User: How can a nanobody grip a surface where greasy side chains, which favor burial, lie among charges that need water or a partner? The target is a glyoxalase from Pseudomonadota.

Target sequence: MPVPHFGIVLDWPSWEALAERLRSFGVAFVIEPYVRFQGQVGEQATMFLFDPCGNALEFKAFRDIGQLFAK

Starting nanobody: QVQLQESGGGLVQAGGSLRLSCAASGTISSLREDGWYRQAPGKERELVAGILLGVFTLYADSVKGRFTISRDNAKNTVYLQMNSLKPEDTAVYYCAVTNLLYARRYGSPAYWGQGTQVTVSS

This is the structural model for those sequences.
Amino acid sequence: MPVPHFGIVLDWPSWEALAERLRSFGVAFVIEPYVRFQGQVGEQATMFLFDPCGNALEFKAFRDIGQLFAK
Amino acid sequence: QVQLQESGGGLVQAGGSLRLSCAASGTISSLREDGWYRQAPGKERELVAGILLGVFTLYADSVKGRFTISRDNAKNTVYLQMNSLKPEDTAVYYCAVTNLLYARRYGSPAYWGQGTQVTVSS
């Protein structure tokens, strides 16, 4: 089921700072900030939420984006 | 480079209203937080209201229900509507903007205005 959303890639420290700030604002997350593929190639942080107008917002960070694309 | 200019401060009677404006010059990412802070004489600067990503708001407990932060993206301007003003709201009010693309973990870079005086007489 497609939902319009806006995906943004941040560096890891900026992603962490935003996640903490969103929590302090009391934002309700659809996907709570968490780490996927922890300790593996492609390790990434993700979080997903709606703004008050219903727009989907997705924020990601990659632990080692260069290694992810090293083929 | 971002420059912020506050306006709308002044002297007002208790129970009155003021609307502060903060006009930003320069290009700022939509990934930003805008905030209003205040500093009374002899006190530390405190957050009054914040608006994150233009849509999520946060207020200090002392101003909830009386103050409203908003942003006009087209004018690159942030507002603080202050209603039911009290003498304890007397302070210099500063706007600040944080660019979330360059945020550090603590003490994120922020651009600050020069401040505007709000004085509430009893």

Reply: It has to cover the hydrophobic groups without stranding the charged ones. All structures and binding outcomes here are computed, not measured. Numbering is sequential along each chain, not by an antibody scheme. Replacements are in the binder, and each trial is compared with the reference, the best design so far.

User: If V55G+A103H were the only difference from the reference, would binding stay the same?

Reply: No, it is predicted to fall sharply. In CDR2, V55 rests against target D51 and P52, while the backbone of CDR3's A103 hydrogen-bonds to target S14. The variant has no reliable pose, so lost packing and added bulk are both possible causes.

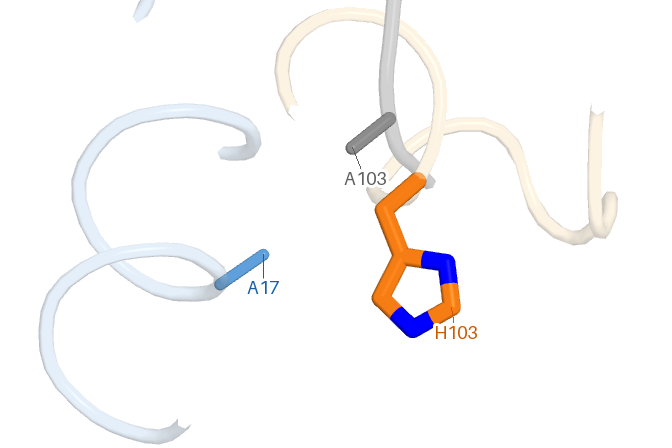
A103H laid onto the reference pose near target A17, with the old side chain gray, the new orange and target residues blue. These views use one predicted model apiece and draw its polar contacts as dashes; a bond that most other predictions lack is treated as absent in the text.

User: Does G50T+L52W lose affinity?

Reply: Yes, a great deal of predicted affinity. In CDR2, G50 grazes target F25, and L52 nestles against target R21, L22 and F25. Both replacements add volume, perhaps too much, and no convincing pose emerges.

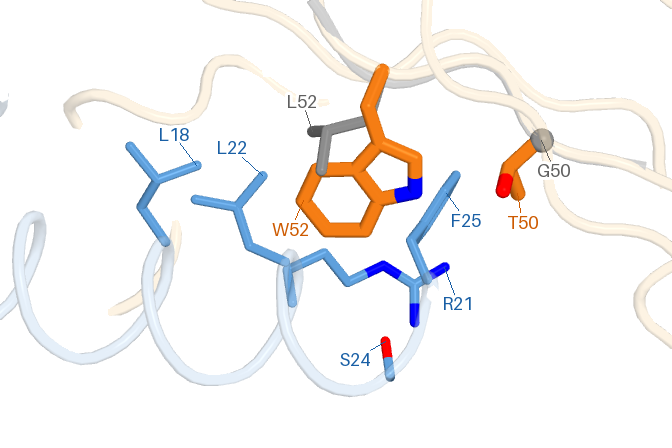
L52W and G50T laid onto the reference pose beside target R21, L22 and F25.

User: Is L58K+Y102G a stronger binder, a weaker one, or unchanged?

Reply: Much stronger in the prediction, and it becomes the reference. CDR2's K58 keeps leucine's contact with target F25, despite bringing a positive charge near target R21. In CDR3, Y102 has no steady contact, whereas G102 hydrogen-bonds through its backbone to target S14, as L100 now does. Binder L31 and L53 move from target I8 and F59 onto L18. Glycine may let the loop settle closer, but neither replacement is isolated.

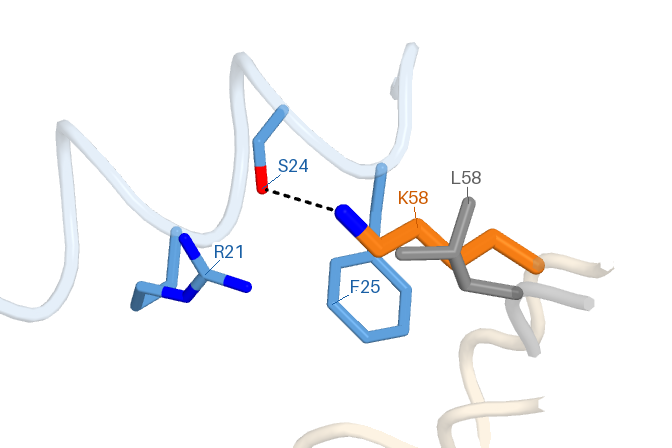
L58K beside target R21, S24 and F25.

User: Does L52S+L53F+G102H bind less or more avidly than the reference?

Reply: Far less avidly, the prediction says, with no dependable pose. Serine gives up the carbon that L52 lays against target L18, R21, L22 and F25. Phenylalanine enlarges its CDR2 neighbor on target L18, and histidine may disturb the backbone bond to target S14.

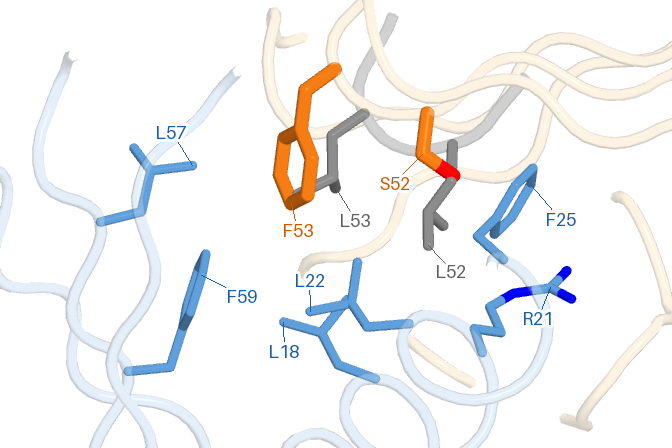
L52S and L53F near target L18, R21, L22 and F25.

User: Would L31M+F56K+K58V leave binding the same?

Reply: No, expected binding drops steeply, and the pose is unresolved. CDR1's L31 touches target L10 and L18, and K58 lies on target F25. CDR2's F56 spans target L22, V27, L49, D51, P52 and L57. Putting a charge into that largely greasy pocket is plausibly costly, though the other replacements may contribute.

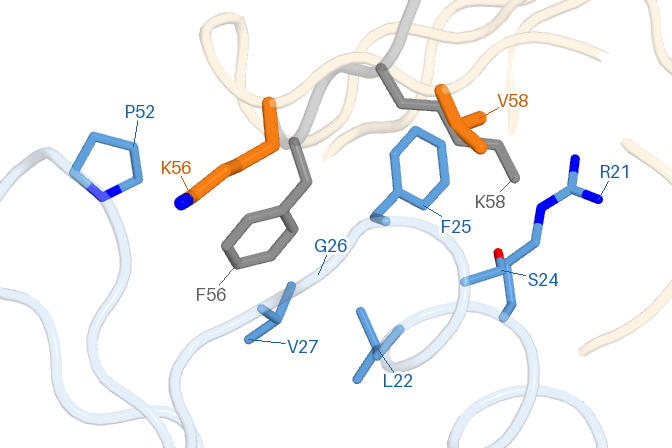
F56K and K58V near target L22, F25, V27 and P52.

User: Is affinity lost with L31F+F56H?

Reply: Yes, the computed loss is large, and the binder docks differently. Position 31 trades target L10 and L18 for F6 and L57. H56 reaches only target F25 and V27, suggesting that a smaller, polar ring is a poor substitute for phenylalanine.

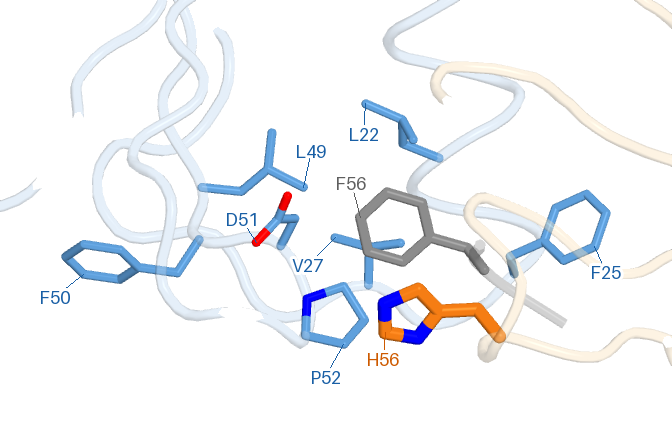
F56H near target L22, F25, V27 and L49.

User: Where does L100M+L101I+G102K belong: stronger, weaker or no change?

Reply: About no change is predicted, so the reference stays. In CDR3, M100 retains leucine's packing against target L18 and R21, while K102 only brushes target D11. Both positions lose their backbone bonds to target S14, but I101 makes one where leucine hardly touched. The loop apparently can supply that bond from different positions.

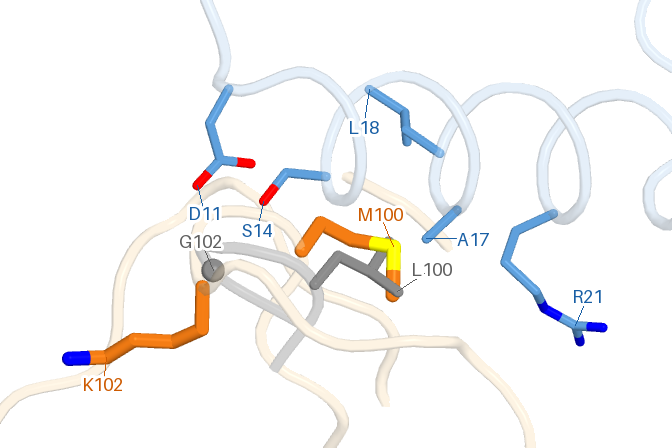
L100M and G102K near target D11, S14, L18 and R21.

User: Would N99D+A103G+A110D bind more or less avidly?

Reply: More avidly, a clear predicted gain that makes it the reference. CDR3 positions 99 and 110 have no steady target contact before or after. G103 skims target P13 and S14, as alanine does, and now A17 too. Binder R104 gains a salt bridge to target E20, while also approaching positive R21. L100 adds target A17 but loses its S14 bond. The benefit may come indirectly from loop shape, and no single replacement can claim it.

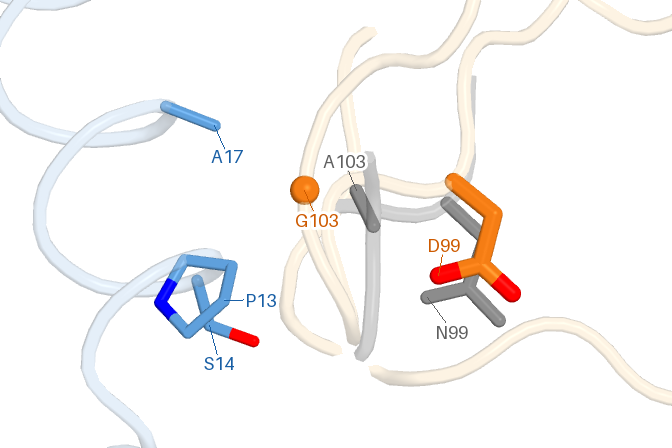
A103G and N99D, with target P13, S14 and A17.

User: With only L31A+V55T changed, does binding hold?

Reply: No, it declines greatly in the prediction. Alanine loses L31's hold on target L10 and L18, whereas T55 still meets target P52 as valine does. The bridge from binder R104 to target E20 also disappears. The shortened hydrophobic side chain is the likelier cause.

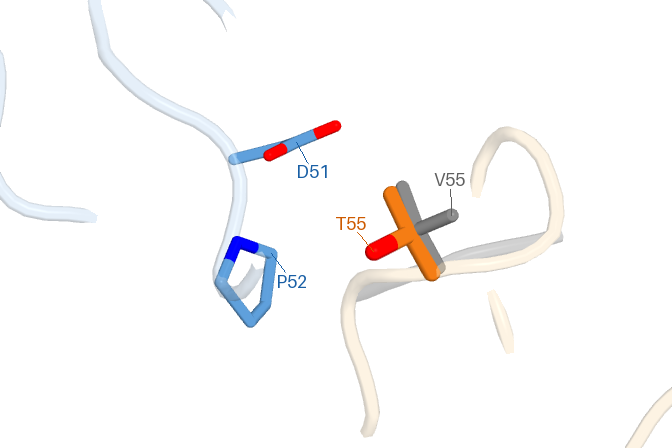
V55T beside target D51 and P52.

User: Does V55I+F56M+G103F give up affinity?

Reply: Yes, predicted affinity falls heavily. M56 keeps only target L22 from the ring's broad pocket, so hydrophobicity without the right shape seems insufficient. Position 55 moves from target P52 to D51, F103 finds no steady partner, and binder R104 loses its salt bridge.

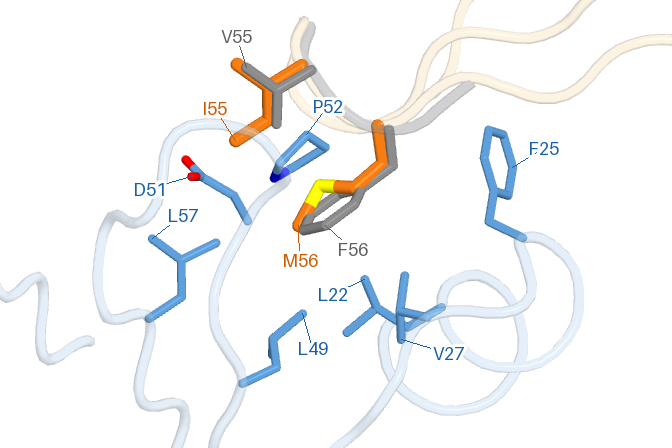
F56M and V55I near target L22, V27, D51 and P52.

User: How would you sort L53I+K58I+G103M: stronger, weaker or unchanged?

Reply: Much weaker, as modelled. I53 only grazes target L18, where leucine packs. I58 keeps target F25 but cannot make the hydrogen bond to target S24 that K58 has in this reference. M103 gains packing on target A17, yet binder R104 loses target E20. Removing lysine's charge near target R21 does not rescue the combination.

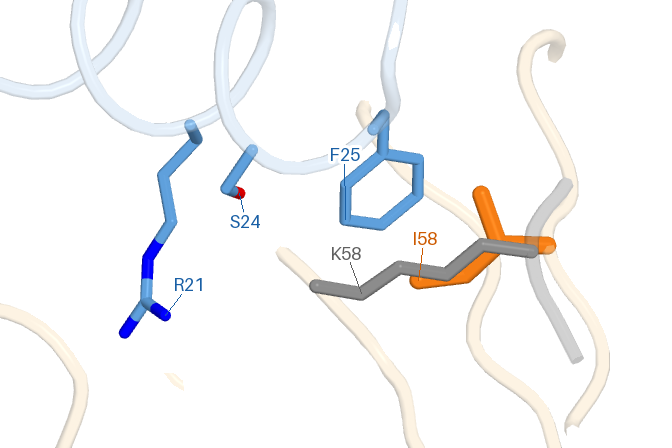
K58I beside target R21, S24 and F25.

User: Is L52V+K58W+G103F less or more avid than the reference?

Reply: Far less avid by prediction, and no trustworthy pose is found. Valine shortens L52's reach toward target L18 and L22, tryptophan replaces the lysine bonded to target S24, and phenylalanine adds bulk near target P13. Their individual effects cannot be separated.

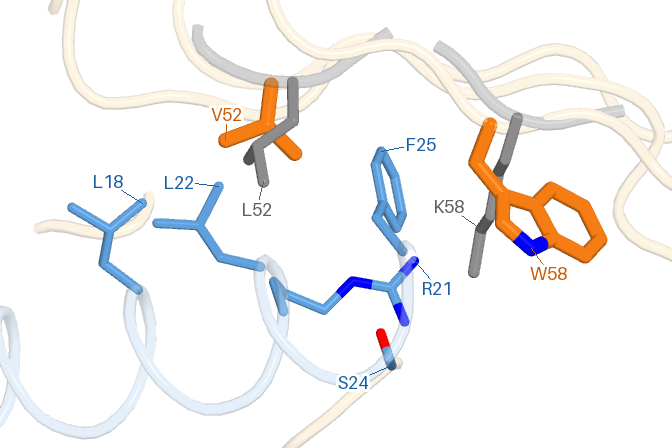
L52V and K58W near target L18, L22, S24 and F25.

User: Would binding be unaffected by E33D+L101F+G102Y?

Reply: No, a large decrease is predicted. In CDR1, D33 preserves glutamate's salt bridge to target R21 and contact with F25. Y102 loses the backbone bond to target S14, though F101 and L100 now make such bonds. Binder R104 loses target E20, so CDR3 rearrangement may matter more than the shorter acid.

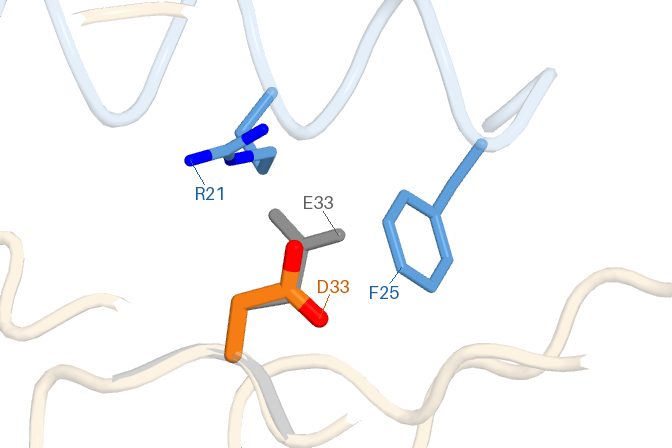
E33D beside target R21 and F25.

User: Does L31Q+L53Y+T57F cost affinity?

Reply: Yes, the expected cost is large, and the pose shifts. Q31 leaves target L10 and L18 to hydrogen-bond with D51. Y53 leaves target L18 for D51, P52 and L57, while CDR2's position 57 still only skims target F25. Binder L52 and F56 lose some hydrophobic contacts, for which the new ones apparently cannot compensate.

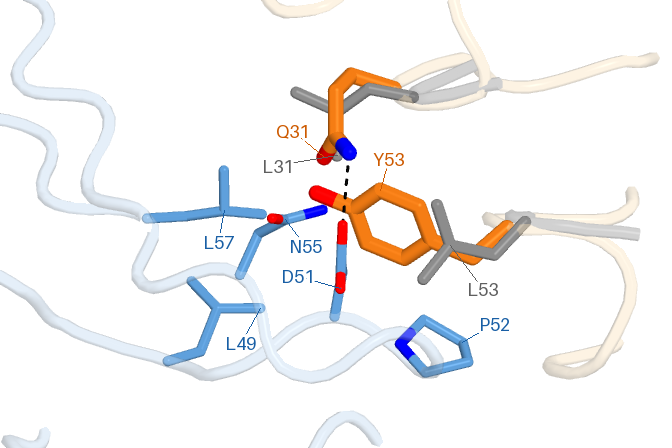
L53Y and L31Q near target D51, P52 and L57, with the old binder laid onto the new pose.

User: Which bin fits I51L+F56V: stronger, weaker or no change?

Reply: Weaker, by a wide predicted margin, with no credible pose. CDR2's I51 has only glancing contact with target F25. Valine is probably too small for F56's pocket, although I51L could also alter the loop.

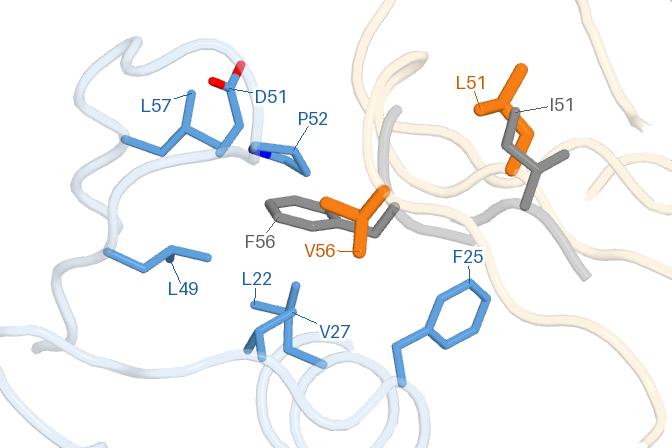
F56V and I51L near target L22, F25, V27 and L49.

User: Does L53N+G103D bind more or less avidly?

Reply: Much less avidly in the model. Polar N53 hardly meets target L18, and D103 loses glycine's light contacts. Binder F56 loses target L57, and binder R104 loses target E20, suggesting that both loops sit less well.

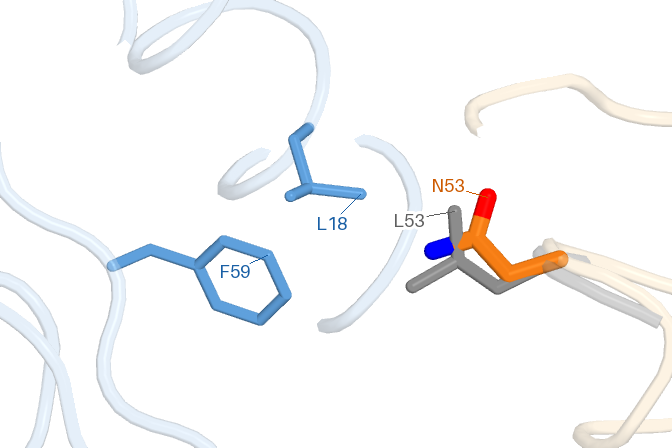
L53N near target L18 and F59.

User: Which design is best overall?

Reply: The one carrying L58K+Y102G+N99D+A103G+A110D. It is predicted to bind far better than the start, with a confidently modelled interface.

Its sequence: QVQLQESGGGLVQAGGSLRLSCAASGTISSLREDGWYRQAPGKERELVAGILLGVFTKYADSVKGRFTISRDNAKNTVYLQMNSLKPEDTAVYYCAVTDLLGGRRYGSPDYWGQGTQVTVSS

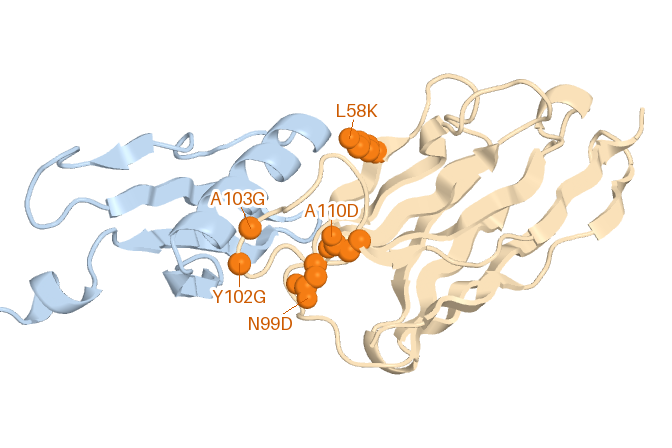
The final complex, with the target pale blue, the binder pale orange and side chains that differ from the start as orange spheres.

User: What does this target want from a binder?

Reply: The predictions favor a hydrophobic center: F56 in the pocket around target L22, V27 and L49, leucines at 31, 52 and 53 around target L18, and leucine or possibly methionine at 100. At the rim, they favor an acid at 33 for target R21, K58 for target S24 and F25, R104 for target E20, and a CDR3 backbone that reaches target S14. Glycine suits 102 and 103, although 102 tolerates lysine in one combination. They disfavor replacing F56, resizing the CDR1 and CDR2 leucines or making them polar, and adding bulk or charge at 103. Because every trial combines replacements, these preferences remain inferences.